# Mutations in a minibinder against a ParE-like toxin

The target was a bacterial type II toxin-antitoxin system ParE-like toxin domain-containing protein.

Target sequence: MRTTFKKAFAQFVKKASKPLQLVIEIKVAEVCNNPRIGQQKHGDLQGVFVYKFRFNTQEYLMAYQFDHFAGVTEITWIEFSQIGPHENFYTQLKKSIRFK

Starting binder sequence: SEEELREKAEALREALINFSIAKSEFKRIAENDEPVEGENGSSKVYPNEEVADAYSAYFDAEDNLNDAGAILAEALGLEYDFDLQ

All structures and binding effects described here were predicted by computation, not measured.

## Y80→F

Binder loop residue Y80, which grazed target G43 and D44, lost its hydroxyl. Binding was predicted to stay about the same, and the starting binder remained the parent sequence. F80 only brushed target D44, suggesting that the hydroxyl had contributed little.

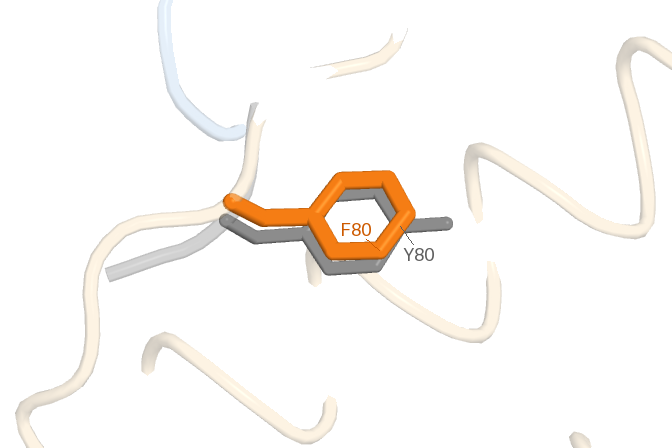
Y80→F, with the old side chain gray and the new one orange; target residues, blue in close-ups, are too distant to appear here. The close-ups each come from a single predicted structure, whose polar contacts are dashed; the description keeps to bonds found in a majority of the models.

## F59→Y and F82→Y

Binder F59, in helix 2, lay against target H86, while loop residue F82 rested on target K41, L45 and Y90 and hydrogen-bonded through its backbone to K94. Making both tyrosine had a neutral predicted effect, and neither was kept. Y59 still met target H86. Y82 hydrogen-bonded to the backbone of target H42 but left Y90 and K94, possibly an even trade.

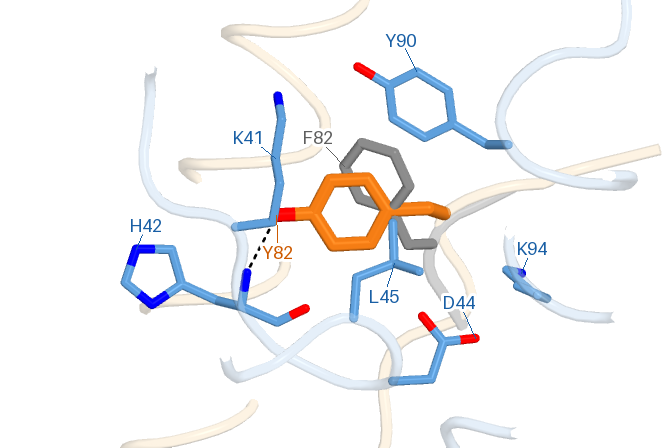
F82→Y among target K41, H42, D44, L45, Y90 and K94.

## E49→M and N64→E

In binder helix 2, E49 had skimmed target R54, and N64 had hydrogen-bonded to target Q39. No appreciable change in binding was predicted, so the parent sequence stood. M49 settled against target T57, whereas E64 hardly reached Q39; neither contact appeared decisive.

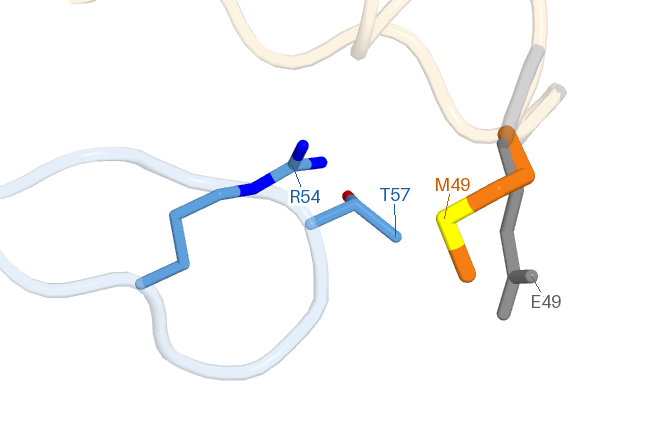
E49→M beside target R54 and T57.

## K44→R and D63→W

The backbone of binder loop residue K44 hydrogen-bonded to target E87. D63, in helix 2, formed a salt bridge with target K52, hydrogen-bonded to H86 and Y90, and lay against Y90. The mutations were predicted to impair binding and were dropped. R44 preserved the backbone bond, while W63 leaned on target K41 and Y90 without the aspartate's polar interactions, the likelier source of the loss.

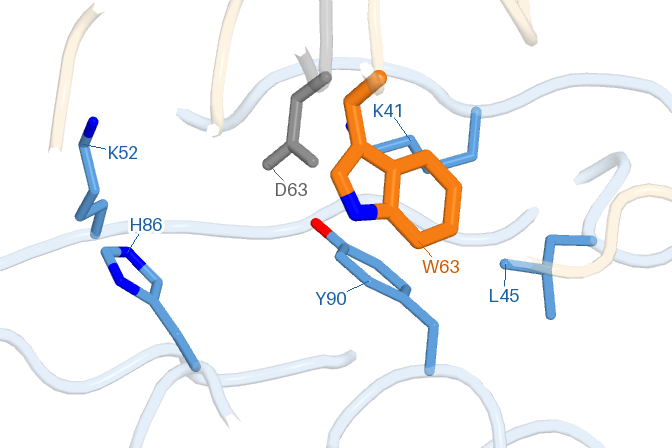
D63→W with target K41, L45, K52, H86 and Y90.

## D63→S

This design changed only binder D63, the partner of target K52, H86 and Y90. The predicted effect was negative, and aspartate stayed. S63 hydrogen-bonded to target K41 instead. A short, neutral side chain probably could not replace a carboxylate that both paired with lysine and accepted hydrogen bonds.

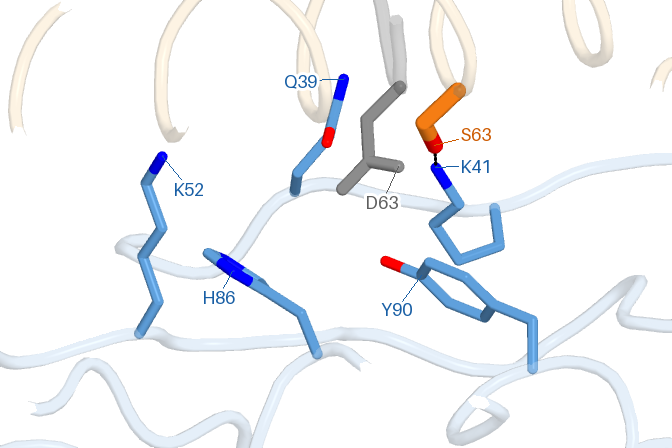
D63→S with target Q39, K41, K52, H86 and Y90.

## E39→Y and F59→T

Binder loop residue E39 lightly touched target S17, L20 and Y60, and binder F59 covered target H86. Replacing both left predicted binding essentially level, and the design was set aside. Y39 nestled against target F12 and Y60, its backbone bonding to Q58. T59 still reached target H86, so that contact did not seem to require a ring.

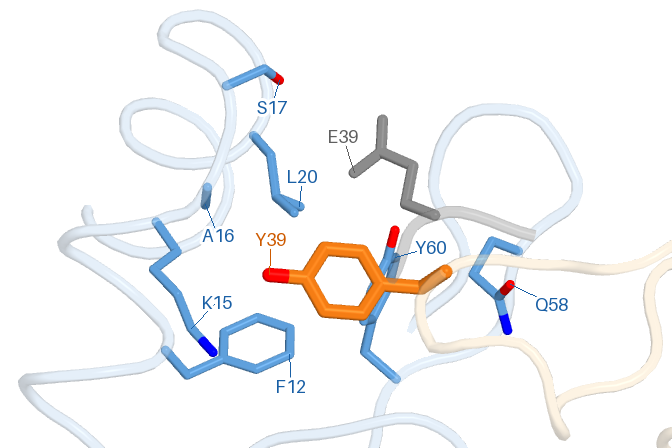
E39→Y near target F12, K15, A16, S17, L20, Q58 and Y60.

## F59→Y and G69→L

Both mutations fell in binder helix 2, where F59 contacted target H86 and G69 had no lasting partner. The predicted effect was negligible, and neither was retained. Y59 maintained the histidine contact, and L69 found no stable partner, which may explain why its added hydrophobic surface brought no benefit.

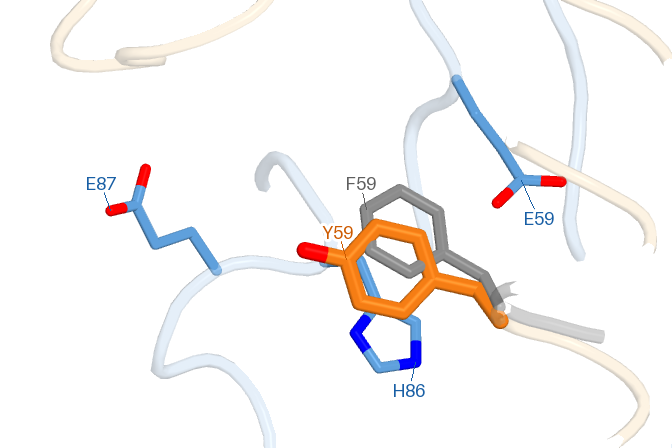
F59→Y beside target E59, H86 and E87.

## E62→P and D63→A

In binder helix 2, E62 only brushed target H86, while D63 engaged target K52, H86 and Y90. This design was predicted to impair binding and was discarded. The binder shifted on the target, P62 made no persistent contact, and A63 kept only the packing against Y90. Both the missing carboxylate and proline's tendency to disrupt helices could have contributed.

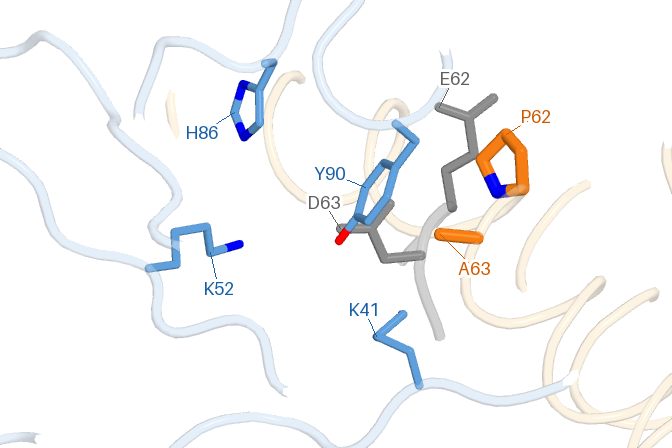
E62→P and D63→A with target K41, K52, H86 and Y90.

## S56→I

Binder S56, in helix 2, made marginal contact with target E59. Isoleucine was predicted to improve binding, and this design became the parent sequence. I56 packed against target R54 and E59. Although charged at their tips, these side chains have nonpolar stems, which the larger, branched residue probably covered better than serine had.

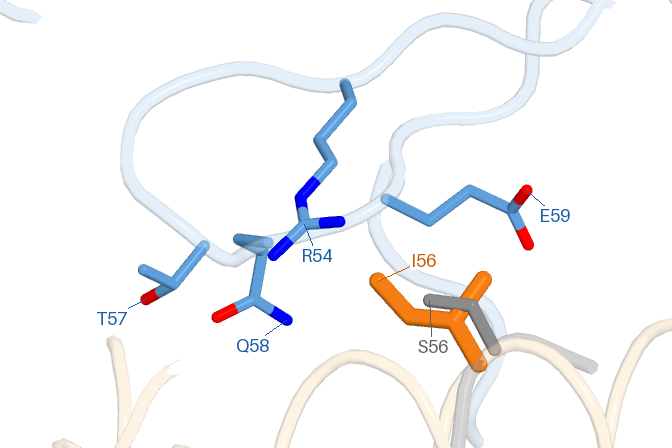
S56→I with target R54, T57, Q58 and E59.

## D81→E and F82→Y

Binder loop residue D81 formed a salt bridge with target K94 but sat near the like-charged D44. Binder F82 lay on target K41, L45 and Y90, its backbone now bonding to D44. The predicted effect was positive, and both mutations entered the parent sequence.

E81 lost the salt bridge and packed against target D44 despite their shared charge. Y82 kept the phenylalanine's contacts, also resting on target H42 and hydrogen-bonding to its backbone. Reaching H42 without leaving Y90, unlike the earlier Y82 design, may have helped, but neither mutation was tested alone.

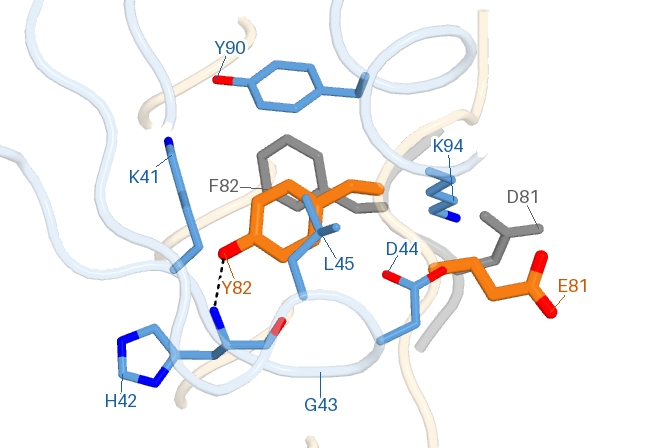
D81→E and F82→Y among target K41, H42, G43, D44, L45, Y90 and K94.

## E74→D and D83→Y

Binder E74, in helix 2, hydrogen-bonded to target H42, and loop residue D83 lay against target Y90. Together the mutations were predicted to improve binding, and both were carried forward. The shorter D74 hydrogen-bonded to target Q46 and the G43 backbone. Y83 scarcely touched target Y90, but binder L84 now packed there. Binder Y55 also gained a hydrogen bond to target H86, and D63 a salt bridge to target K41. The benefit may have come from this wider adjustment and could not be assigned to either mutation.

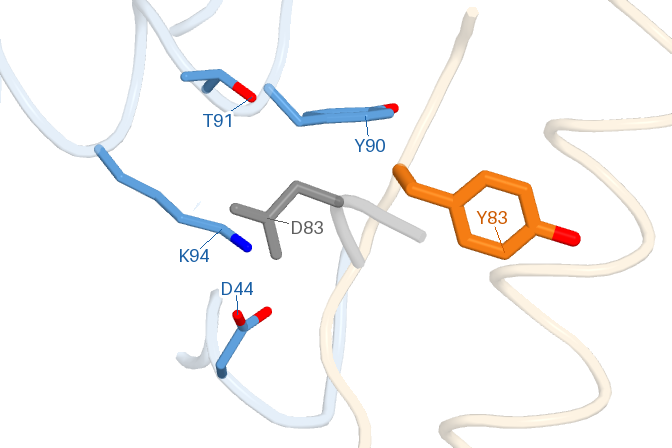
D83→Y with target D44, Y90, T91 and K94.

## Y80→F in the updated parent sequence

Binder Y80 now shared a backbone-to-backbone hydrogen bond with target D44. Removing its hydroxyl was predicted to make little difference, and tyrosine stayed. F80 made the same bond, as expected of an interaction that involves no side chain.

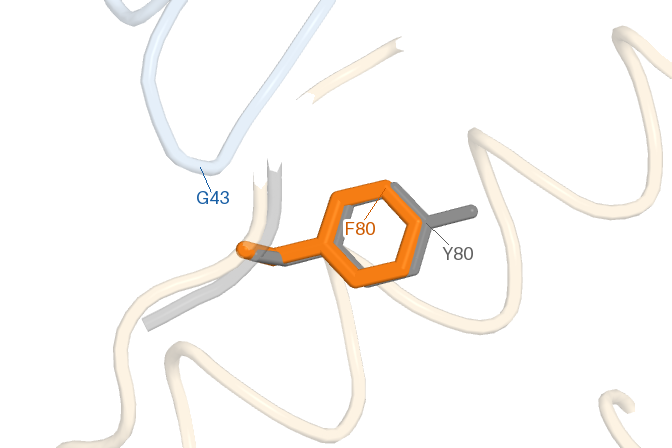
Y80→F beside target G43.

## Y55→H and F59→Y

In binder helix 2, Y55 hydrogen-bonded to target H86 and E87, and both Y55 and F59 packed against H86. The pair had a negative predicted effect and was not adopted. H55 had no stable hold on the target, while Y59 stayed on H86; binder Y82 and L84 also came away from target Y90. Since Y59 had appeared in neutral designs, losing the long reach of Y55 was the more plausible cause.

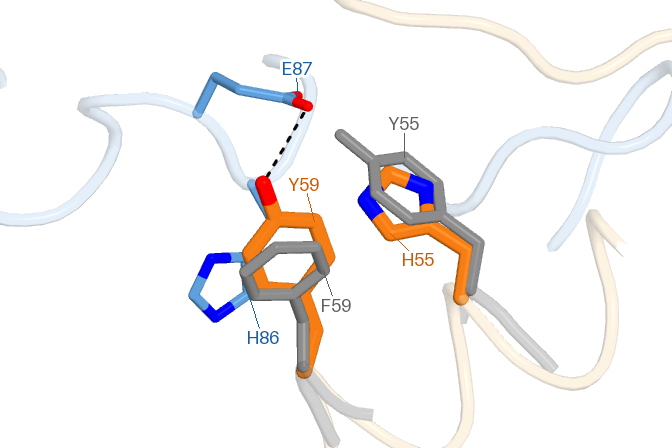
Y55→H and F59→Y with target H86 and E87.

## S42→G

Binder loop residue S42 made only glancing contact with target E87. With glycine, predicted binding was largely unchanged, and the parent sequence was kept. G42 touched E87 just as lightly, suggesting that the serine side chain was dispensable.

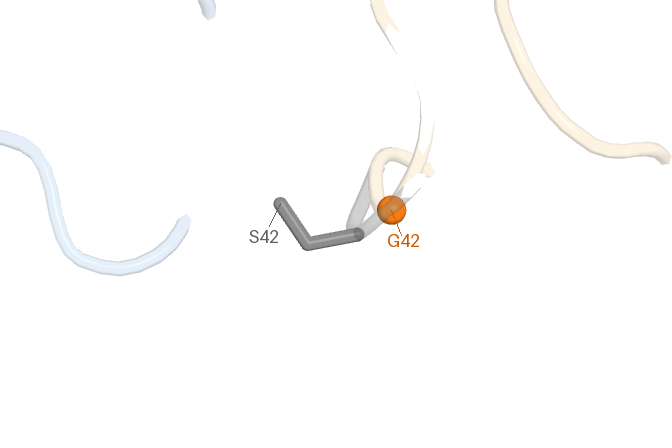
S42→G, with no target residue near enough to be shown.

## E62→R

This mutation reversed the charge of binder E62, a helix 2 residue with no consistent target contact in the parent sequence. It was predicted to impair binding severely and was rejected. R62 merely grazed target H86, but binder Y55 lost its hold on H86, and D63 its salt bridge to target K41. The long, positive side chain may have unsettled these neighbors beside the target's lysines.

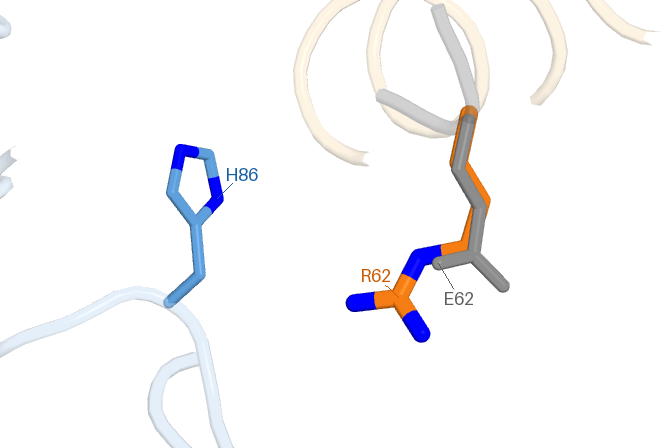
E62→R beside target H86.

## N40→A and E62→R

Here the same charge reversal accompanied a mutation of binder loop residue N40, which had skimmed target F12 and P85. The predicted effect was negative, and the parent sequence stood. A40 tucked against target F12, K15 and A16, while R62 again brushed H86. Binder Y55 again lost target H86, and K44 lost its backbone bond to target E87. The penalty was smaller than with E62→R alone, so the alanine's packing may have partly compensated.

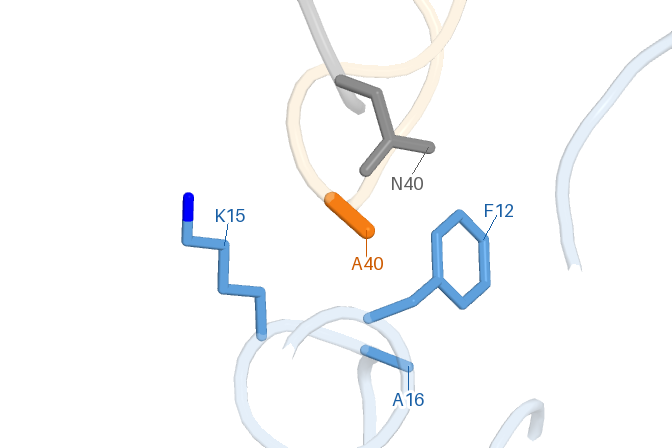
N40→A with target F12, K15 and A16, the old binder superimposed on the new pose.

## The final design and what the predictions favor

The best design carried S56→I, E74→D, D81→E, F82→Y and D83→Y. Together these were predicted to improve binding greatly over the start, and the interface was modelled with confidence.

Final binder sequence: SEEELREKAEALREALINFSIAKSEFKRIAENDEPVEGENGSSKVYPNEEVADAYIAYFDAEDNLNDAGAILADALGLEYEYYLQ

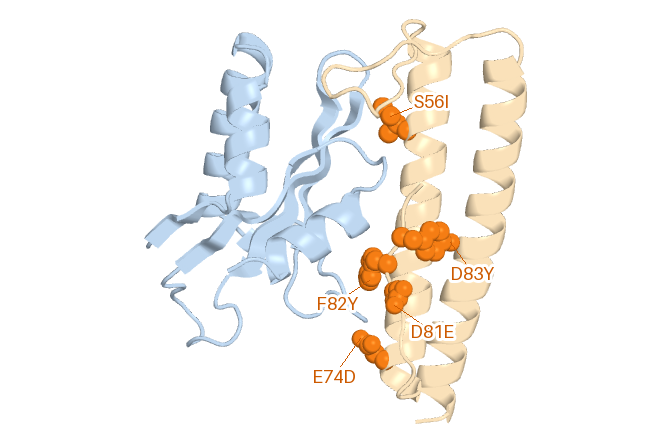
The final complex, with the target pale blue, the binder pale orange and side chains that differ from the start as orange spheres.

The predictions favor an acidic face on binder helix 2, with D53 meeting target R54, D60 meeting K52, D67 meeting K41, and D63 bridging both lysines while bonding to Y90. Of these, only D63 was varied. They also favor a branched hydrophobic residue at binder position 56, against target R54 and E59, and a tyrosine at 55 that reaches target H86 and E87. Further along, the favored binder combines a short hydrogen-bond acceptor at 74, facing target G43 and Q46, with an E81, Y82, Y83 loop that sets Y82 against target K41, H42, L45 and Y90, although this evidence came from paired mutations.

Binder positions 42 and 80 tolerated the small changes tried, and 59 appeared permissive. The predictions argue against replacing the binder's D63 carboxylate or placing arginine at 62 and, less certainly, against proline at 62 or histidine at 55.